The target is the antirepressor protein C-terminal domain-containing protein from unclassified Caudoviricetes.

Target sequence: MNQLITASQKTMDSLDLFVIVNDSREFAGESKVRLNDFHARVIDELEGEHYESFVVQNPNKTETICYRLTLDQCMLVAMRESKSVRKVVIAKMRELESQQTPKIPQTYAEALQLAADQARQLELAAPKVAFVDNLVEREGLMTATQVAQKHKKSAVWLNKFLDEVGVYNKSLKRSRAFQQWFIDKGYGEMKQTELGYSQALFSNAGEVWINEKLISEGAI

Starting minibinder sequence: SRKEEIKDQLEGLLEMVENGEYSKENQRNSLRVIYYEYKDEGFDDPEIQALIIEVYQEIEEYQ

Computed backbone of the complex, before any changes:
């Protein structure tokens, strides 16, 4: 039963085990461990064993080494925890195993949505999407996503191109605002949401200009 | 400070995402690393929260 089932063998990455451990510590009234310290414990516990690792490329030329752990390896790491924490971690791992579904990305996304709700209110994110869709329908404007889809590309791809050809104001790295010439030509408009977000929206003329620019630069 | 380091990391990650550097899977993992570091510090900083949301939305192409 141990043949190539390991390729379909249930594994958990070390970032997800980290969350389980820290949630269990918090429930037990213990202080949390930092991620770097947790990863050091994983390496120390698995020294001399075969394990899978992967590198996460971070900004500023930093790297974080993470691990794909089998359930047995997760249990070995959990043995360093207190008795009460170990029991909770093992119970949680067995629960996840019996469900047979990847739950962890869902929990991560839920955590991000909760942070969004605290800082910007979660309902506001939903109205922001609906507000932009309604604006586009009423004024014939398009989002970067809608423009990019016409070329079977992502908004990220298109926005990178538009940065390169000088459509956006590069002095505001955290916000995409059109250069004035692009607005003056009638290619785009900046629209404010009630929540203070600014959206760069493209007119039909802007979409045509972008298409011609993409062709002339050889990007399509 | 650690707060400023986290902000710098998030701004750098936003640039990585906008430039299409590395895989989307790598970008998601980098955001997870930074987010957990932020949570471990116990900050309740609205600017950092807004940055995390912005990076998340860019990775998932919500614009």
């Amino acid at each position: 039963m141990n043949q190539l089932i390991t390729a379909s063998q249930k594994t958990m990455d070390s970032l997800d085990l980290f969350v389980i451990v820290n949630d269990s510590r918090e429930f037990a009234g213990e202080s949390k461990v930092r991620l770097n310290d947790f990863h050091a414990r994983v390496i120390d516990e698995l020294e001399g064993e075969h394990y899978e690792s992967f590198v996460v490329q971070n900004p500023n030329k930093t790297e974080t080494i993470c691990y794909r752990l089998t359930l047995d390896q997760c249990m070995l790491v959990a043995m360093r925890e207190s008795k009460s924490v170990r029991k909770v971690v093992i119970a949680k791992m067995r629960e996840l195993e019996s469900q047979q579904t990847p739950k962890i990305p869902q929990t991560y996304a839920e955590a991000l949505q909760l942070a969004a709700d605290q800082a910007r209110q979660l309902e506001l994110a939903a109205p922001k999407v609906a507000f932009v869709d309604n604006l586009v329908e009423r004024e014939g404007l398009m989002t970067a996503t809608q423009v990019a889809q016409k070329h079977k590309k992502s908004a990220v791809w298109l926005n990178k191109f538009l940065d390169e050809v000088g459509v956006y104001n590069k002095s505001l790295k955290r916000s995409r605002a059109f250069q004035q010439w692009f607005i003056d030509k009638g290619y785009g408009e900046m629209k404010q949401t009630e929540l203070g977000y600014s959206q760069a929206l493209f007119s039909n003329a802007g979409e045509v200009w972008i298409n011609e620019k993409l062709i002339s630069e050889g990007a399509i | 400070s650690r707060k400023e380091e986290i902000k710098d990391q998030l701004e750098g990650l936003l640039e990585m995402v906008e430039n299409g550097e590395y895989s989307k899977e790598n970008q998601r993992n980098s955001l997870r690393v930074i987010y957990y570091e932020y949570k471990d510090e116990g900050f309740d900083d609205p600017e950092i929260q807004a940055l995390i949301i912005e990076v998340y939305q860019e990775i998932e192409e919500y614009q």

All structures and outcomes described here are computed predictions of the binding interface, not measurements.

## Variant 1: R32H

Binder R32, on helix 2, forms salt bridges with target D13 and D16 and rests against target L15 and Y108. Replacing it with histidine gives a large predicted loss. The binder can no longer be placed reliably on the target. Histidine is shorter than arginine and mostly neutral, so it probably cannot pair as well with the aspartates.

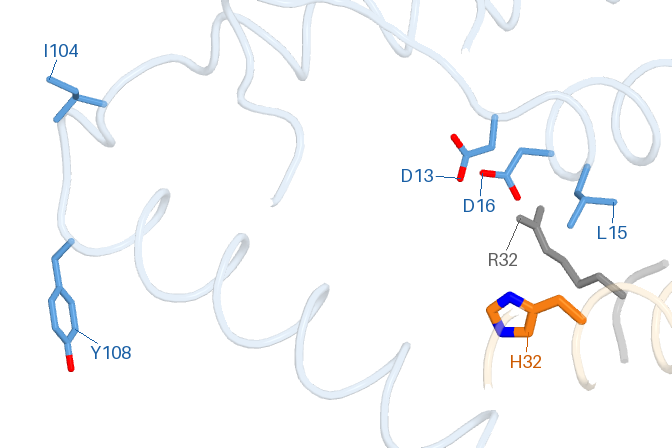
R32H is shown near target D13, L15, D16 and Y108, with the old side chain gray, the new one orange and target residues blue. In every panel, a dashed line is a polar contact in that particular model; the text follows the consensus of the predictions, so the two can differ.

## Variant 2: N26S/I53Y

Binder N26, on helix 2, lies against target Q57 and hydrogen-bonds to its backbone, while binder I53, on helix 3, touches target A116. The predicted loss is large, and no dependable pose emerges. Serine may be too short for the hydrogen bond, or tyrosine too bulky for its site; the pair cannot tell us which.

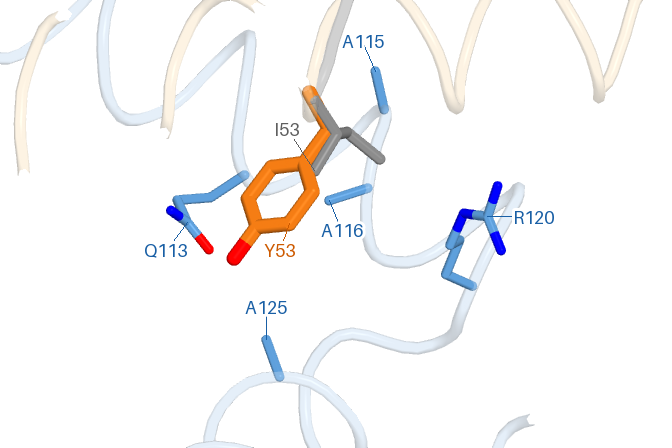
I53Y is shown with target Q113, A116 and R120.

## Variant 3: N26W

Here binder N26, the partner of the target Q57 backbone, changes alone. Tryptophan brings a large predicted loss and leaves the binding mode uncertain. A backbone hydrogen bond demands a particular distance and angle, which a large ring is unlikely to reproduce in place of a small amide.

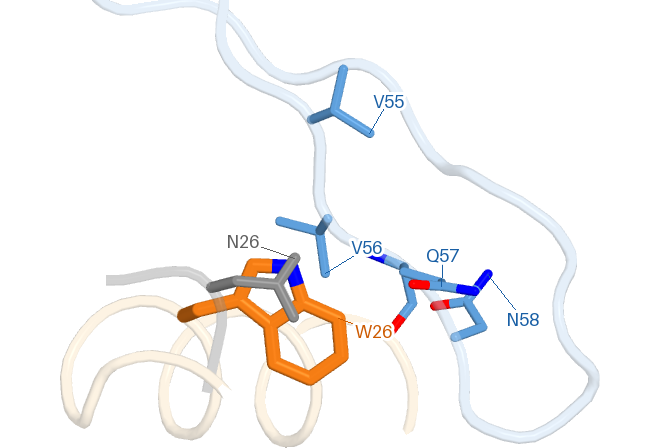
N26W is shown beside target V55, V56, Q57 and N58.

## Variant 4: N26A/R32W

These mutations replace both the binder amide that bonds to target Q57 and the arginine that pairs with target D13 and D16. The result is a large predicted loss, with no trustworthy placement. Alanine has no side-chain hydrogen bond to offer and tryptophan has no charge, so either could be responsible.

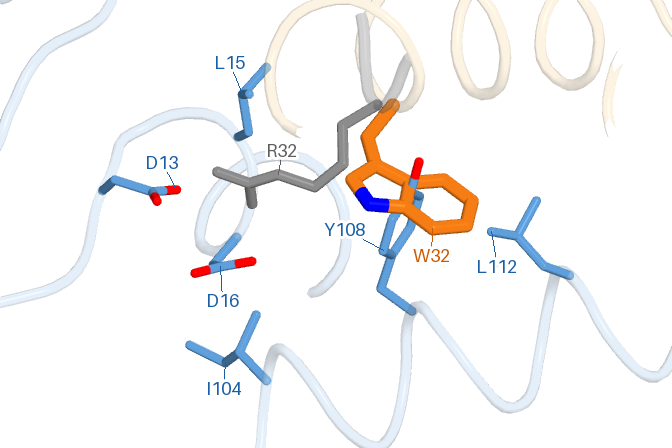
R32W is shown with target D13, L15, D16 and Y108.

## Variant 5: M16N

On helix 1, binder M16 lies against target strand residues N58 and P59. A large predicted loss follows the change to asparagine, and the pose becomes unclear. Flexible, nonpolar methionine can fit itself to a proline ring, and a shorter polar side chain probably gives up that packing.

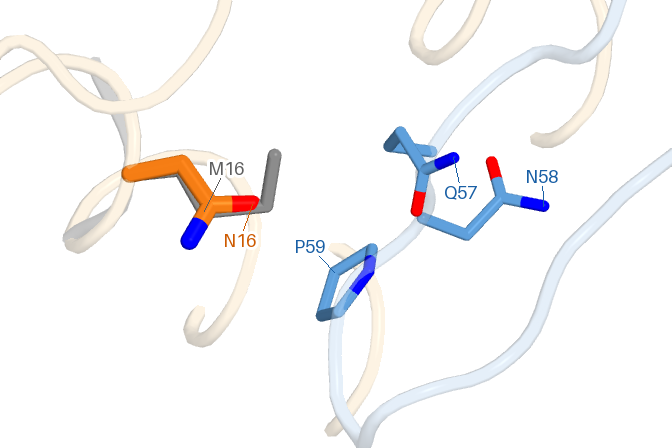
M16N is shown next to target Q57, N58 and P59.

## Variant 6: S30L

Binder S30, on helix 2, hydrogen-bonds to target N58. Leucine produces a large predicted loss, without a reliable model of the complex. Its side chain cannot make that bond, and its bulk may also hold the helix away from the target strand.

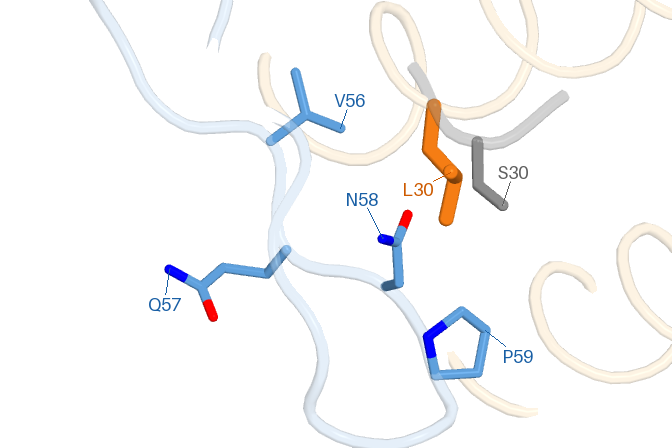
S30L is shown along target V56, Q57, N58 and P59.

## Variant 7: N26Y

Tyrosine now replaces binder N26 at its contact with the target Q57 backbone. The predicted loss is large, and the binder's position is unresolved. Tyrosine can hydrogen-bond, but its hydroxyl sits far out on a rigid ring. As with tryptophan, the geometry is probably unsuitable.

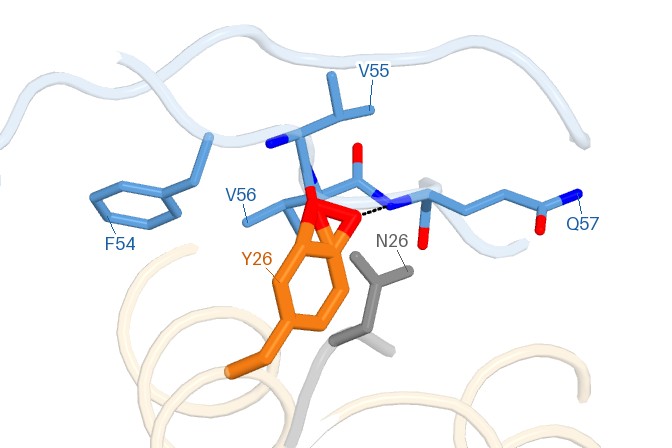
N26Y is shown beside target F54, V55, V56 and Q57.

## Variant 8: Y22G/S30A

Binder Y22, in a loop, leans on target Q57, and binder S30 bonds to target N58. Trimming both causes a large predicted loss, with no convincing pose. Glycine removes the ring and may loosen the loop, while alanine removes the hydroxyl. Their separate costs are unknown, and the starting sequence remains the working design.

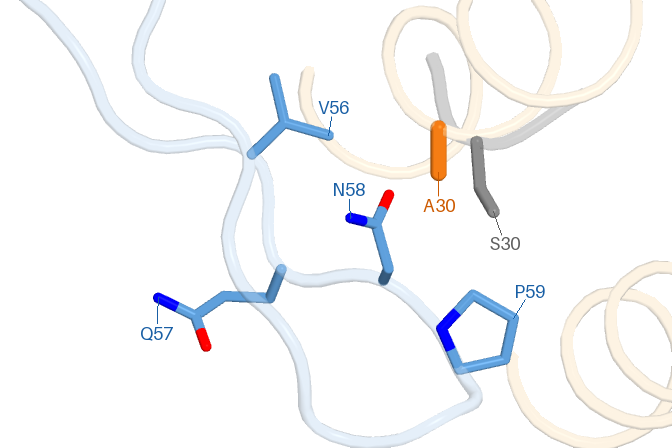
S30A is shown with target V56, Q57, N58 and P59.

## Variant 9: E58Q

Binder E58, on helix 3, only grazes target V156. Changing it to neutral glutamine gives a predicted gain, and E58Q enters the working design.

The new side chain has no lasting contact with the target. The pose shifts, however, and binder R2 no longer sits near the like charge of target R34. Reduced repulsion may contribute, but contacts at the mutated position do not explain the gain.

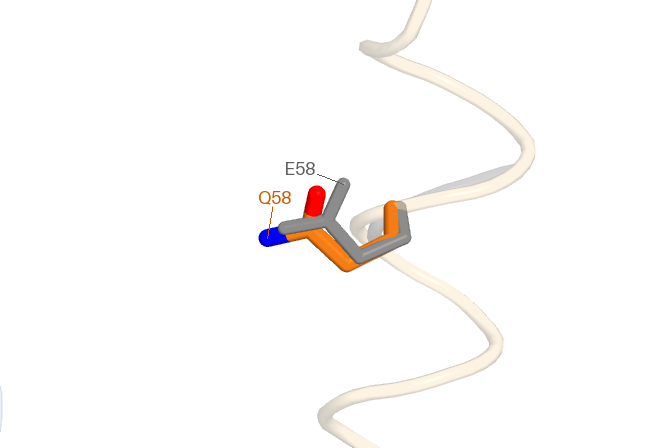
E58Q is shown with no target residue close enough to draw.

## Variant 10: Y22G/Q57E

Binder Y22 rests on target Q57, while the binder's own Q57, on helix 3, just brushes target A116. Against the new working design, this pair shows a large predicted loss. The pose moves, and neither new residue keeps a steady target contact. Both variants containing Y22G fare poorly, which suggests that the ring matters, although it is never removed alone.

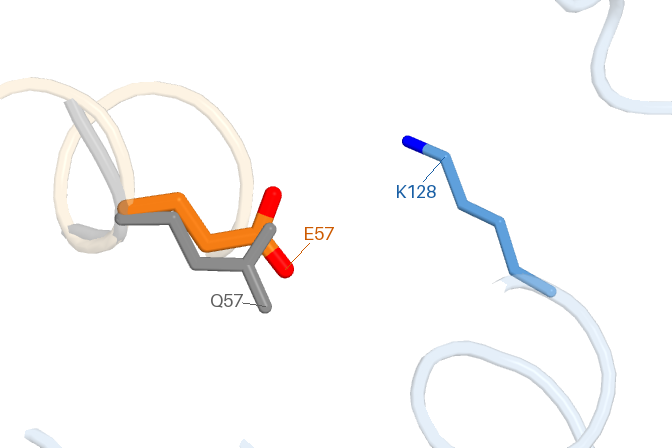
Binder Q57E is shown with target K128.

## Variant 11: V33I

Binder V33, on helix 2, sits against target L15 and T64. Isoleucine yields a predicted gain and is carried forward.

It keeps those contacts and also reaches target L35 and V56, so the extra carbon probably fills this largely nonpolar site more completely. As the pose adjusts, binder N26 meets target V56 and binder K39 forms a salt bridge with target D23. The gain comes even though binder D40 loses a hydrogen bond to the target L35 backbone and binder R2 again approaches target R34.

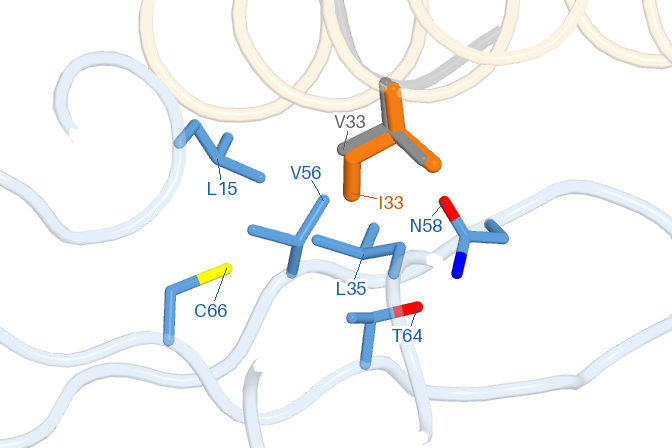
V33I is shown among target L15, L35, V56 and T64.

## Variant 12: E15T/L31N

Binder E15, on helix 1, has no persistent target contact, and binder L31, on helix 2, only skims target Y108 and L112. Together the mutations bring a large predicted loss and an uncertain pose. Such sparse contacts do not account for it. One possibility is that replacing leucine with polar asparagine, a poor helix former, disturbs the binder's own fold.

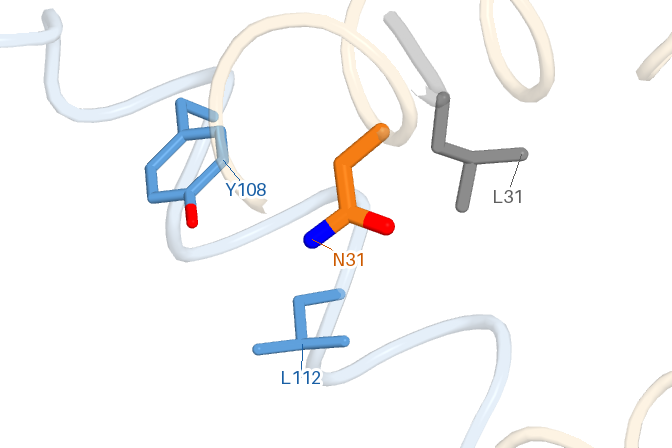
L31N is shown near target Y108 and L112.

## Variant 13: D40E/Y56L

In the working design, binder D40 on helix 2 hydrogen-bonds to target N22 and forms a salt bridge with target K32. Binder Y56, on helix 3, lies against target L112. The prediction is essentially unchanged, so neither mutation is kept from this variant.

In the shifted pose, binder E40 pairs with target R34 and hydrogen-bonds to the target L35 backbone. Binder L56 makes no steady contact, and the bridge from binder K39 to target D23 disappears. These changes may roughly cancel.

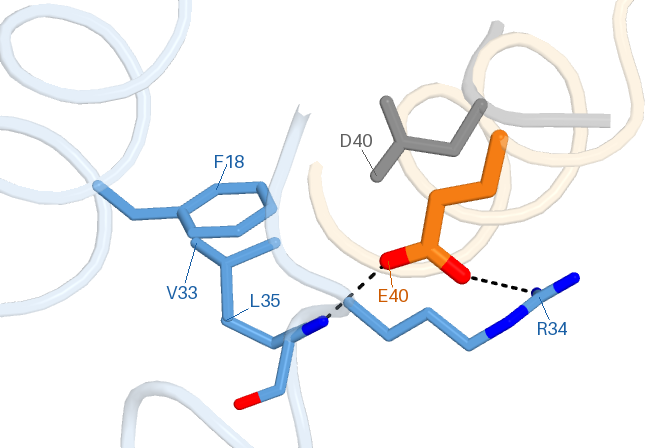
D40E is shown with target F18, V33, R34 and L35.

## Variant 14: Y36F/D40E

Binder Y36, on helix 2, covers target L15, F18 and V19, while binder D40 engages target N22 and K32. This combination gives a predicted gain, and both mutations join the working design.

Binder F36 covers the same nonpolar patch, which may suit a ring without a hydroxyl. The longer acid, binder E40, again reaches target R34 and the L35 backbone. With the accompanying shift, binder N29 gains contact with target L15. There are apparent costs too: target D13 loses its bridge to binder R32 and lies near the like charge of binder E25, and binder K39 parts from target D23. Neither mutation is tested alone, so the credit belongs to the pair.

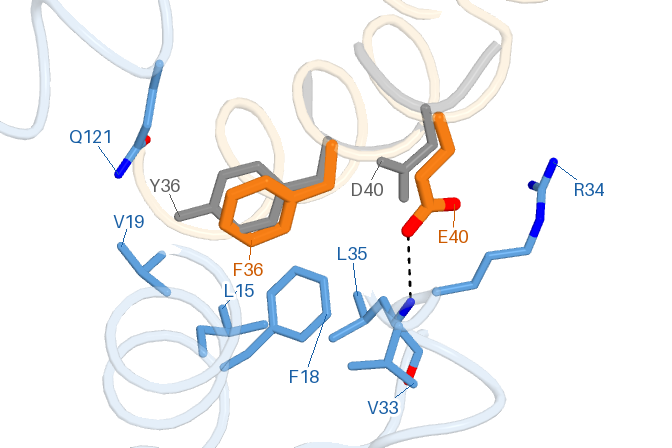
Y36F/D40E is shown with target L15, F18, V19, R34 and L35.

## Variant 15: Q9H/Y38R

Binder Q9, on helix 1, lightly touches target P59 and N60, while binder Y38, on helix 2, has no regular target partner. The outcome is a predicted loss, and the working design stands.

Binder H9 settles against target N58 and P59. In the altered pose, target D13 regains binder R32 and is clear of binder E25, but binder E40 loses its salt bridge with target R34. That lost bridge may outweigh the improvements, though neither mutation can be singled out.

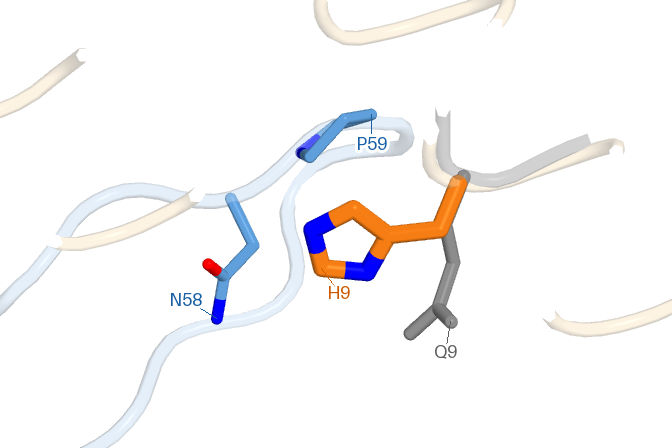
Q9H is shown beside target N58 and P59.

## What the predictions favor

The best design overall carries E58Q/V33I/Y36F/D40E. It shows a large predicted gain over the start, and its interface is modelled with confidence.

Final sequence: SRKEEIKDQLEGLLEMVENGEYSKENQRNSLRIIYFEYKEEGFDDPEIQALIIEVYQQIEEYQ

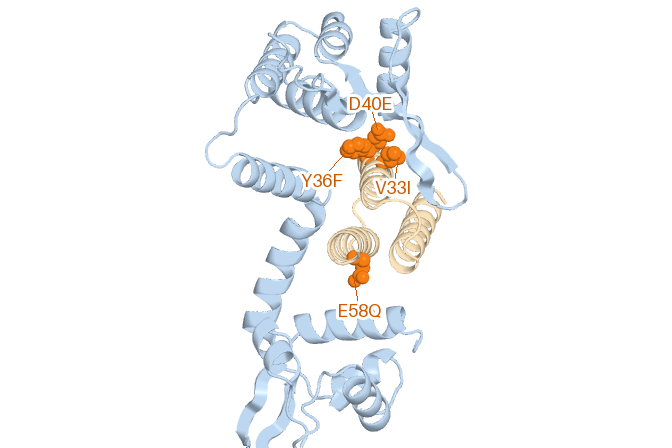
The whole final complex is shown with the target pale blue, the binder pale orange and the side chains that differ from the start as orange spheres.

The predictions favor an interface carried mainly by binder helix 2, with a nonpolar center. Isoleucine at binder position 33 fits among target L15, L35, V56 and T64, and an aromatic ring at position 36 covers target L15, F18 and V19. Complementary charges flank this center: binder R32 faces target D16, while binder E40 and E41 face target R34.

Along the target strand, the predictions favor compact hydrogen-bonding side chains, with binder N26 at the target Q57 backbone and binder S30 at target N58. Binder M16 adds flexible nonpolar packing on target N58 and P59, and the ring of binder Y22 probably helps at target Q57.

The clearest changes to avoid in the binder are large rings at position 26, leucine at 30, histidine at 32 and a short polar residue such as asparagine at 16. Positions with little target contact also deserve care, since mutations there can move predicted binding in either direction.